Fitting a minibinder to a Listeriaceae helix-turn-helix protein

A protein surface that mixes positive charges with exposed nonpolar groups poses an awkward problem. A binder has to cover the greasy parts without cutting the charges off from water or a suitable partner. The target here, an HTH cro/C1-type domain-containing protein from Listeriaceae, offered such a surface, with lysine and arginine lying close to tyrosine, isoleucine and proline.

The target sequence: MPDLSGRLTVLREKQGWSKAETARRLGLKAPSTYGNWEYGIREPDLDTVRHIATLFDVSVDYLIGQNSEPSYKPVTTKEKNDIAKRIEKIIEDLRYEEHQHLNGEYLQEETSEFLMDSLEFTLKQARKLNS

The starting design, a 92-residue minibinder: SEDDDEDEGSEEGLAFQADLREMLKESADKIEALHAEGEYSEEAEGEVMLPLLVKLIKKHPKRIGRMRRFVAKDYGDEFKDDLFERYEEAMQ

Predicted starting complex, target first:
Amino acid sequence: MPDLSGRLTVLREKQGWSKAETARRLGLKAPSTYGNWEYGIREPDLDTVRHIATLFDVSVDYLIGQNSEPSYKPVTTKEKNDIAKRIEKIIEDLRYEEHQHLNGEYLQEETSEFLMDSLEFTLKQARKLNS
Amino acid sequence: SEDDDEDEGSEEGLAFQADLREMLKESADKIEALHAEGEYSEEAEGEVMLPLLVKLIKKHPKRIGRMRRFVAKDYGDEFKDDLFERYEEAMQ
Repeated sequence: MPDLSGRLTVLREKQGWSKAETARRLGLKAPSTYGNWEYGIREPDLDTVRHIATLFDVSVDYLIGQNSEPSYKPVTTKEKNDIAKRIEKIIEDLRYEEHQHLNGEYLQEETSEFLMDSLEFTLKQARKLNS
Repeated sequence: SEDDDEDEGSEEGLAFQADLREMLKESADKIEALHAEGEYSEEAEGEVMLPLLVKLIKKHPKRIGRMRRFVAKDYGDEFKDDLFERYEEAMQ
């Protein structure tokens, strides 16, 4: 896996994680194990590569050097096509994300609350109709 | 600091990088052996690293600051402080 060490460094730095934090998130008992992957001293096995891909939300193809650009793992096709999941994501963004826009202008708090309430109600009614 | 990064491309800097890489390889071999025997503990990281660190810094005494930052970045400040306290004791 000739490109793995460099790609790990890029992905970790993009997340703002230390090597020690990344090791903990991967469940590694020895913190040096992760660092040695970034230094090119060792290489992880394929099962570990899959775990790393999940952690960083990228494809295995990117990690093993078969793709030059990270391919962020999308939500599953089932979730992507699920209207309820898409509406729930919008509600979550309205509730937790700052600096949302409506038609290119900052979203007012009152408008955000209206959108959240309306979408929640609409989703509840849609579920009843489809049951 | 300035001293740590000043001659990174020099013969001395390249020799340090090569020696550091060899230290990391030897440390990895020893840690993997402990895992294979079921004897790994967090204390083992320091026990394996200490003699290798002493050897590396004796050969490259100007690099002690670089090694402090390396250990802190990879293992955290608590581990770095403990390791270098033990290093100072070993050098007496």

None of these binders was made or tested, and all structures and binding effects were computed.

In the starting model, the binder's first helix lay against the target's Tyr39, Gly40 and Ile41, while its Asp29 and Glu32 paired with the target's Arg42. The middle of the binder met the target between Lys29 and Ser32, and its third helix reached the target's Lys19, Pro31, Ser32 and Tyr39. Each mutant was built from and compared with the reference, meaning the best design so far, which at first was this starting design.

With histidine in place of Leu24 and glutamine in place of Glu32, the binder was predicted to bind worse. Leu24 had rested against the target's Tyr39 and Ile41, and Glu32 had formed a salt bridge with its Arg42. The mutant could not be placed reliably on the target, so its contacts were unknown. Making a nonpolar contact more polar and removing a charge could each have contributed.

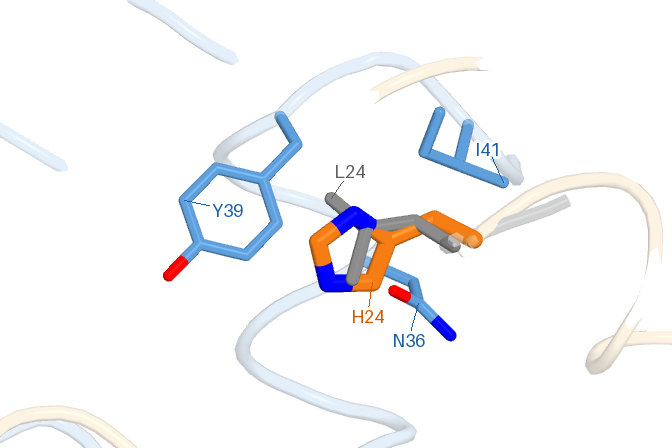
Histidine (orange) in place of Leu24 (gray), with the mutant laid onto the earlier pose and the target's Asn36, Tyr39 and Ile41 in blue. In every panel, a dashed line is a polar contact in that particular model; the text goes by what most predictions agree on, which may be fewer bonds.

The mutant with leucine in place of Met49 behaved in the model much like the reference and was set aside. Neither side chain at this second-helix position kept up contact with the target. Elsewhere, the binder's Ala28 gained a contact with the target's Arg42, and the binder's Tyr75 lost one with the target's Pro31.

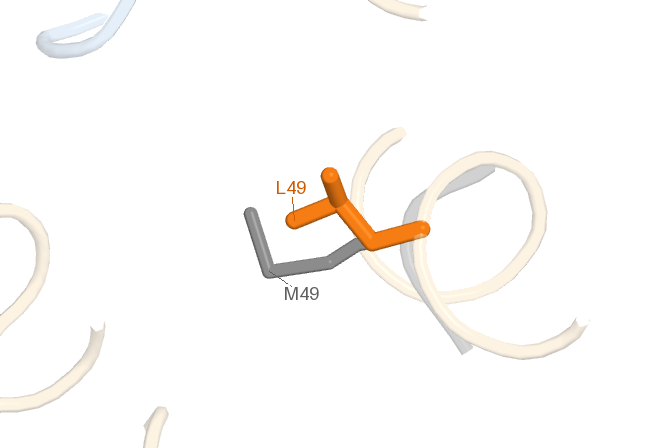
Leucine in place of Met49, with no target residue near enough to draw.

What aspartate in place of Lys73 did to predicted binding was improve it, and this mutant became the reference. The lysine, on the third helix, had made no lasting target contact. Aspartate sat against the target's Ser18 and formed a salt bridge with Lys19, while its backbone hydrogen-bonded to the backbone of Lys19 and Ala20. The binder's neighbouring Asp74 also settled against Lys19. Reversing the charge probably turned repulsion into attraction and let the backbones meet at the start of a target helix.

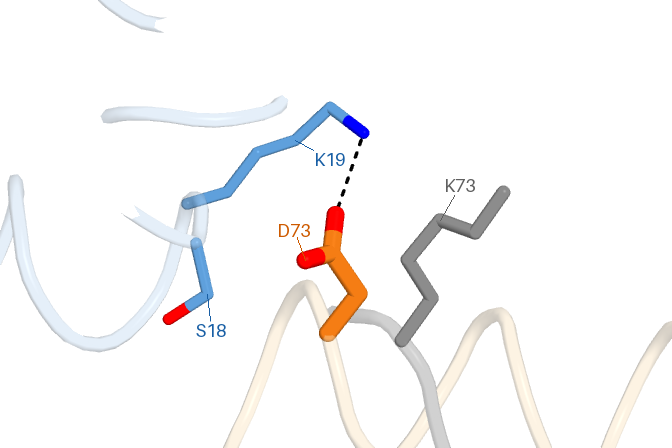
Aspartate in place of Lys73, beside the target's Ser18 and Lys19.

In silico, valine in place of Ile64 left affinity about the same, and the reference stood. This third-helix position had no consistent contact with the target before or after, so trimming a carbon from it apparently mattered little.

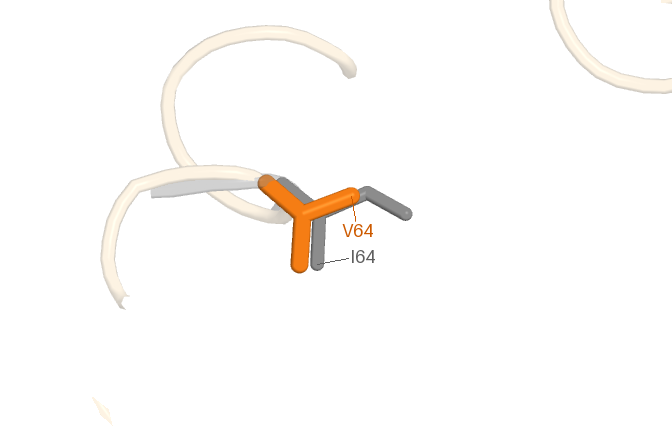
Valine in place of Ile64, with no target residue within drawing range.

With methionine in place of Phe70, the binder was expected to bind better, and the substitution was carried forward. Both side chains reached from the third helix to the target's Tyr39, and the binder's Asp74 lost its close packing against the target's Lys19, so the contacts did not explain the gain. A flexible methionine may simply have fitted the tyrosine ring better than a rigid phenyl group.

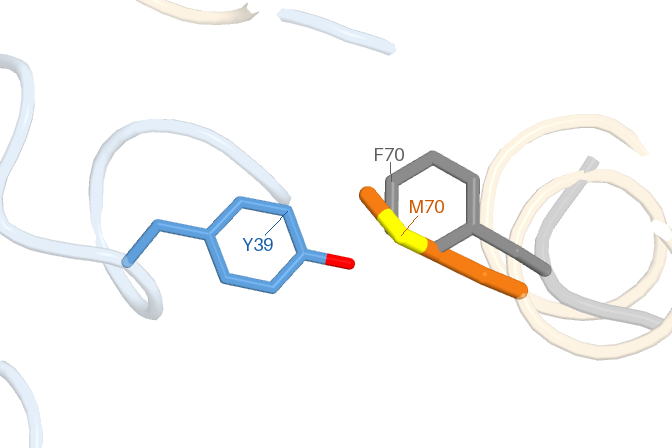
Methionine in place of Phe70, next to the target's Tyr39.

The mutant with histidine in place of Tyr75 behaved as a severely compromised binder in the model. The tyrosine, also on the third helix, had covered the target's Pro31 and Ser32. Histidine only grazed those residues and Ala20, and the binder shifted its pose. Aromatic rings often sit well against proline, and the smaller, more polar imidazole was probably a poor substitute.

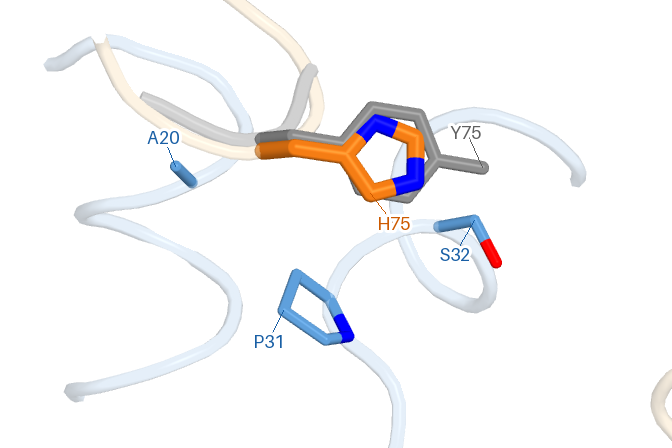
Histidine in place of Tyr75, with the old binder laid onto the new pose near the target's Ala20, Pro31 and Ser32.

The computed effect of leucine in place of Glu42 was to improve binding, making this the new reference. The glutamate, on the second helix, had found no stable partner on the target, whereas leucine lay against the target's Pro31. A proline ring is mostly hydrocarbon, so the gain plausibly came from shielding more of it from water.

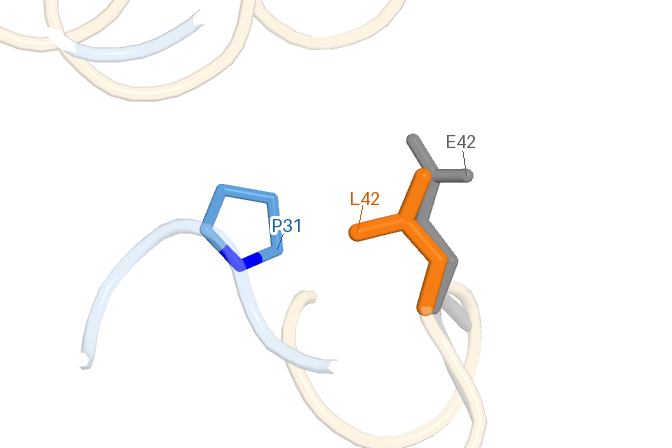
Leucine in place of Glu42, alongside the target's Pro31.

In silico, threonine in place of Asp73 lowered affinity sharply. The salt bridge to the target's Lys19 and the backbone hydrogen bonds to Lys19 and Ala20 disappeared, leaving only faint contact with those residues and Ser18. Threonine is similar in size to aspartate but neutral, which suggested that even the backbone pairing depended on having a suitable side chain.

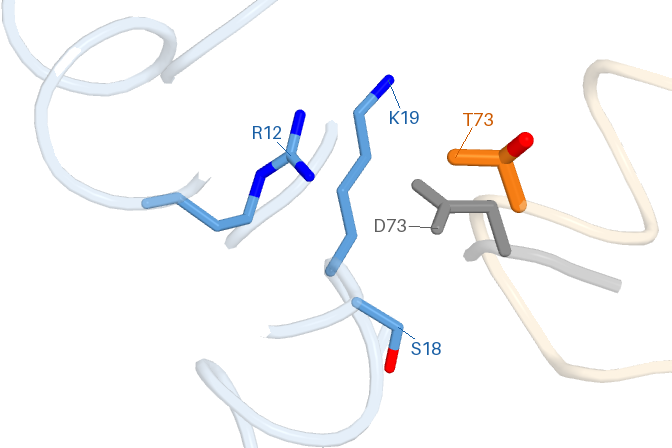
Threonine in place of Asp73, with the target's Arg12, Ser18 and Lys19.

Given lysine in place of Arg21 and glutamate in place of Tyr75, the binder was predicted to bind far worse. On the first helix, lysine preserved the contact with the target's Ile41 but lost arginine's hydrogen bonds to the backbone of Tyr39 and Gly40, despite carrying the same charge. Glutamate still touched the target's Ser32 but no longer covered Pro31. The binder's Asp73 gained packing against the target's Lys19, which evidently did not compensate. The penalty could not be divided between the two substitutions.

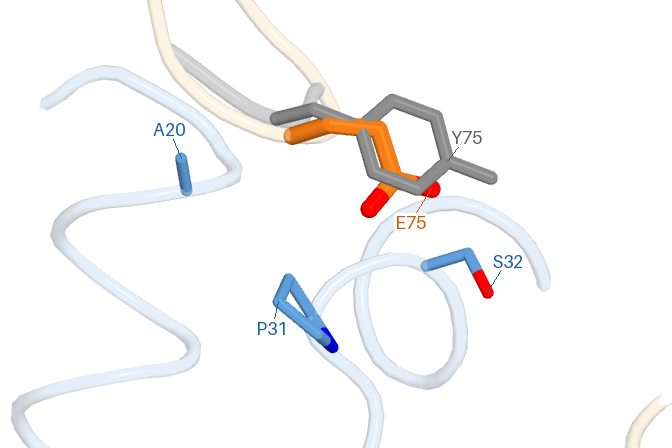
Glutamate in place of Tyr75, near the target's Ala20, Pro31 and Ser32.

The mutant with leucine in place of Ile57 was modelled as roughly equivalent to the reference and was not kept. Neither isomer held a contact with the target from this spot on the second helix, and moving the branch point preserved both size and nonpolar character.

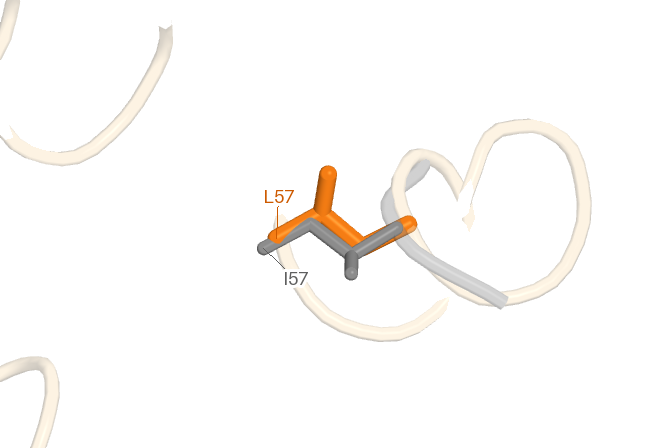
Leucine in place of Ile57, with no target residue close enough to show.

What tryptophan in place of Glu32 did to predicted binding was reduce it. The indole ring leaned on the target's Arg42, replacing the glutamate's salt bridge, and the binder's nearby Ala28 gained a backbone hydrogen bond to that arginine. Aromatic rings can interact favorably with arginine, but here the charge pair seemed to be worth more.

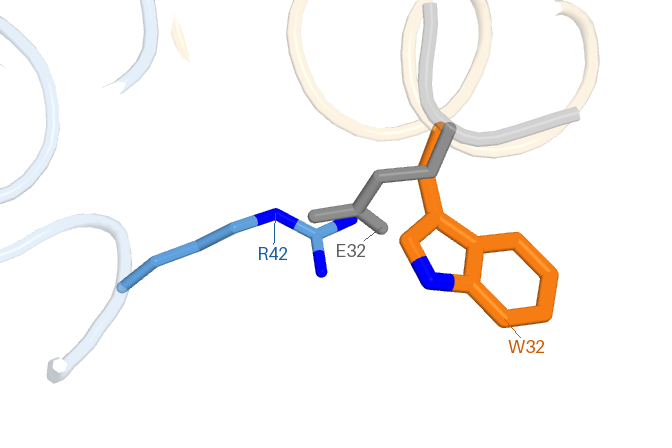
Tryptophan in place of Glu32, beside the target's Arg42.

In silico, glycine in place of Asp29 together with phenylalanine in place of Asp73 greatly lowered affinity. Asp29 had paired with the target's Arg42, and Asp73 had engaged its Ser18, Lys19 and Ala20. No trustworthy bound arrangement emerged for the mutant. Removing acids from separate parts of the interface was a likely cause, and glycine may also have loosened the first helix.

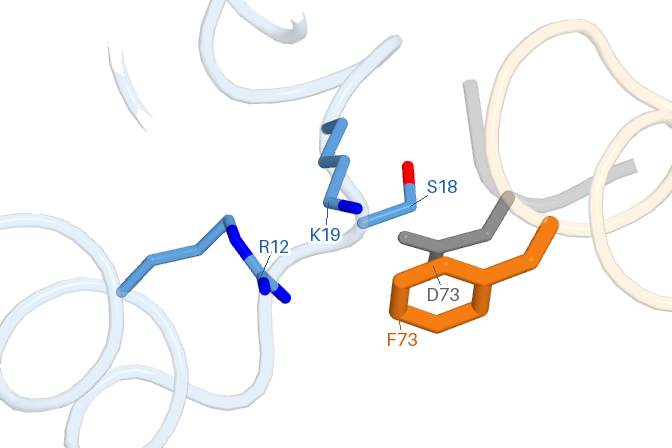
Phenylalanine in place of Asp73, with the target's Arg12, Ser18 and Lys19.

With tyrosine in place of Glu32, the binder was expected to bind worse. Like tryptophan, tyrosine rested against the target's Arg42 at the expense of the salt bridge. A similar result from a different ring strengthened the inference that this first-helix position benefited more from negative charge than from bulk.

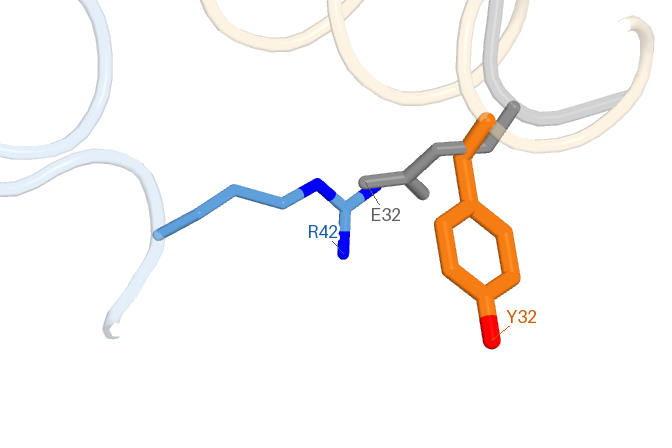
Tyrosine in place of Glu32, next to the target's Arg42.

The mutant with leucine in place of Asp74 behaved as a weaker binder in the model. The aspartate had made a salt bridge with the target's Lys19 and had both touched and hydrogen-bonded to its Tyr39. Leucine instead lay against the target's Lys19, Pro31 and Ser32. Meanwhile the binder's Leu42 came off Pro31, and its Asp73 came off the target's Ser18. The new packing apparently could not repay the lost polar bonds and neighbouring contacts.

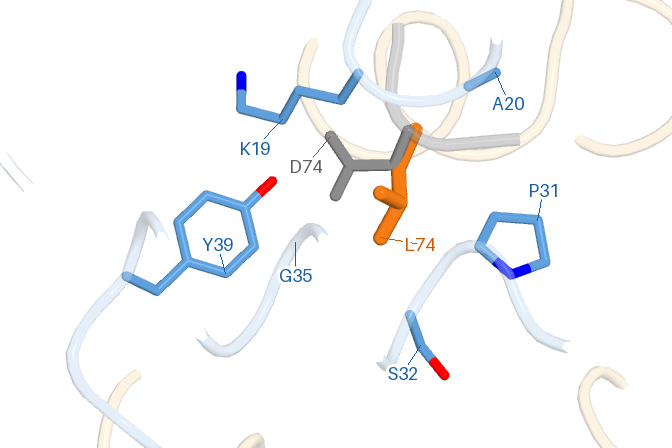
Leucine in place of Asp74, among target residues including Lys19, Pro31, Ser32 and Tyr39.

The computed effect of threonine in place of Arg21 plus histidine in place of Glu45 was a large drop in binding. The short threonine lost the hydrogen bonds to the target's backbone at Tyr39 and Gly40 and scarcely reached Ile41. On the second helix, histidine lost the glutamate's hydrogen bond to the target's Ser32 and merely brushed that residue and Pro31. Either loss, or both, could have been responsible.

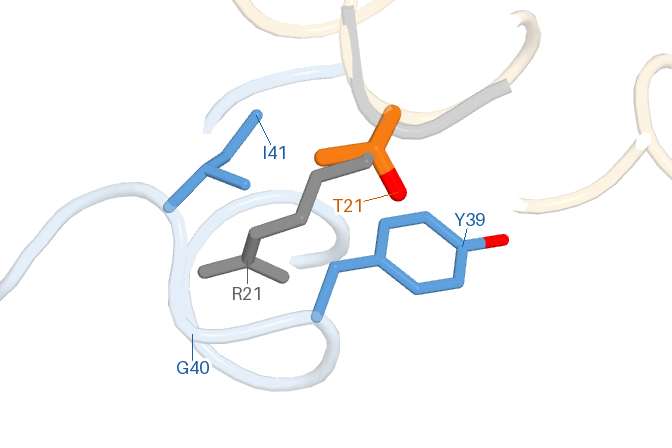
Threonine in place of Arg21, near the target's Tyr39, Gly40 and Ile41.

In silico, leucine in place of Ala28 lowered affinity. The first-helix alanine had made only glancing contact with the target's Asn36, Ile41 and Arg42. Leucine pressed against Arg42, and the binder's Asp73 gained packing against the target's Lys19, but the salt bridge from the binder's Asp29 to Arg42 was lost. The larger side chain may have occupied room that the arginine needed to meet its partner.

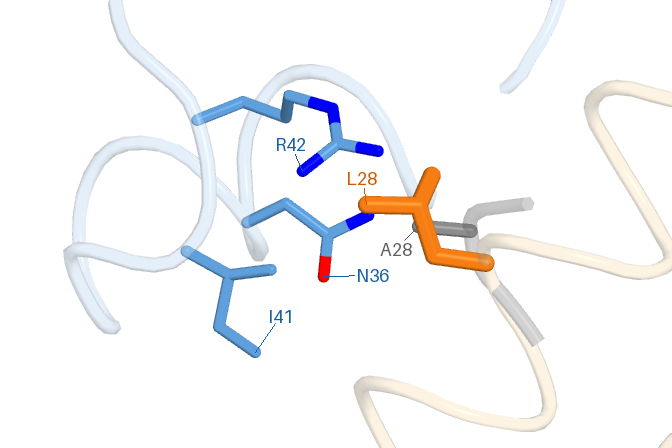
Leucine in place of Ala28, with the target's Asn36, Ile41 and Arg42.

With lysine in place of Asp73 and phenylalanine in place of Asp74, the binder was predicted to bind far worse. Both aspartates had paired with the target's Lys19, and Asp74 had also hydrogen-bonded to its Tyr39. The mutant's placement was too uncertain to reveal new contacts, but removing both acids and adding a positive charge probably made this stretch a poor match for Lys19.

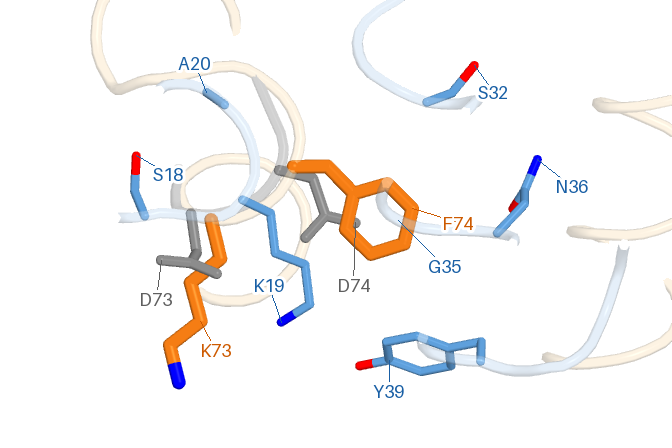
Phenylalanine in place of Asp74 and lysine in place of Asp73, with target residues including Ser18, Lys19, Ala20 and Tyr39.

The mutant with methionine in place of His35 and leucine in place of Met49 behaved as an improved binder in the model and became the reference. Position 35, on the first helix, only skimmed the target's Lys29 and Ala30 with either side chain, and position 49 still had no regular target contact. The contacts therefore offered no explanation. Leu49 alone had been neutral in an earlier background, which hinted at a role for Met35, but that substitution was never examined by itself.

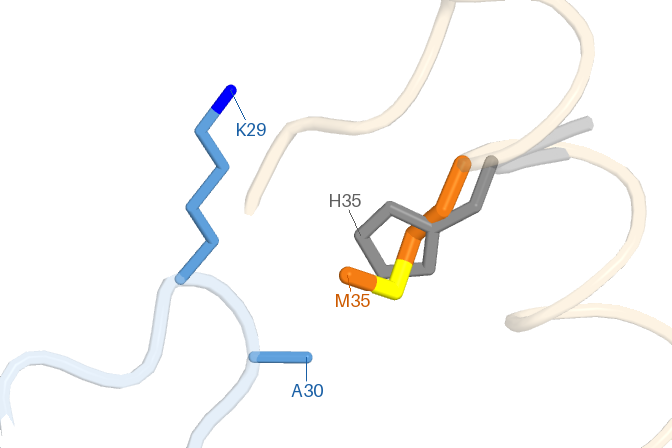
Methionine in place of His35, beside the target's Lys29 and Ala30.

What phenylalanine in place of Met70 and lysine in place of Asp73 did to predicted binding was reduce it greatly. Both restored starting residues. Phenylalanine kept the contact with the target's Tyr39, but lysine hardly met its Ser18, Lys19 and Ala20. Gone were the aspartate's backbone hydrogen bonds and its salt bridges, which in this reference reached the target's Arg12 as well as Lys19. The visible losses lay at position 73, although the earlier single mutants suggested that both reversals carried a cost.

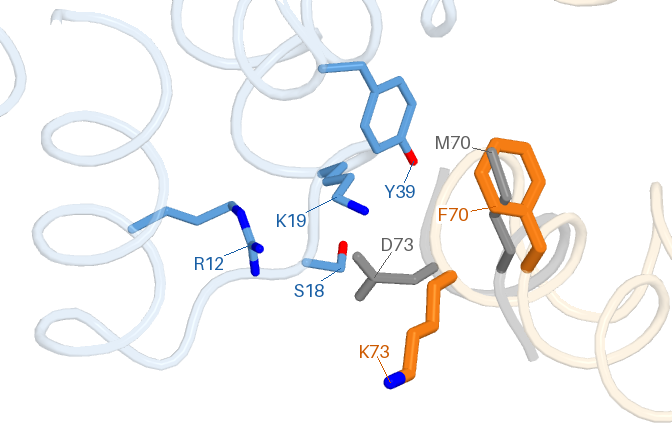
Lysine in place of Asp73 and phenylalanine in place of Met70, with the target's Arg12, Ser18, Lys19 and Tyr39.

The best design overall differed from the start by carrying Met35, Leu42, Leu49, Met70 and Asp73. It was predicted to bind far better than the starting design, and its interface was modelled with confidence.

Its sequence: SEDDDEDEGSEEGLAFQADLREMLKESADKIEALMAEGEYSLEAEGEVLLPLLVKLIKKHPKRIGRMRRMVADDYGDEFKDDLFERYEEAMQ

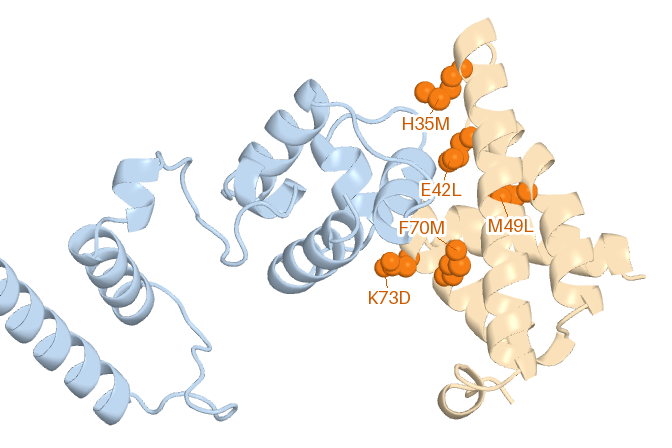
The whole final complex, with the target in pale blue, the binder in pale orange and the side chains that differ from the start as orange spheres.

Taken together, the predictions favored a binder that met the target's positive charges with acids. The clearest case was aspartate at binder position 73, paired with the target's Arg12 and Lys19 and joined backbone to backbone with Lys19 and Ala20. Beside it, the binder's Asp74 linked the target's Lys19 and Tyr39. On the first helix, Asp29 and Glu32 served the target's Arg42, and a small alanine at 28 appeared to leave room for that pairing.

For the nonpolar patches, the models favored tyrosine at binder position 75 and leucine at 42 against the target's Pro31, and methionine at 70 against its Tyr39. The best design also kept its Arg21 bonded to the target's backbone, its Leu24 on the target's Tyr39 and Ile41, and its Glu45 bonded to the target's Ser32, although these, like Asp29, were changed only in double mutants. The binder's Lys25 and Tyr40 made contacts but were never varied, and the Met35 and Leu49 pair was favored for no evident reason.

The predictions argued against neutral or positive residues at binder position 73, leucine at 74, aromatic rings at 32, extra bulk at 28 and smaller polar residues at 75. Single conservative swaps away from the interface changed little. Added nonpolar contact paid off where the old side chain had no target partner, and it was disfavored wherever it cost a salt bridge.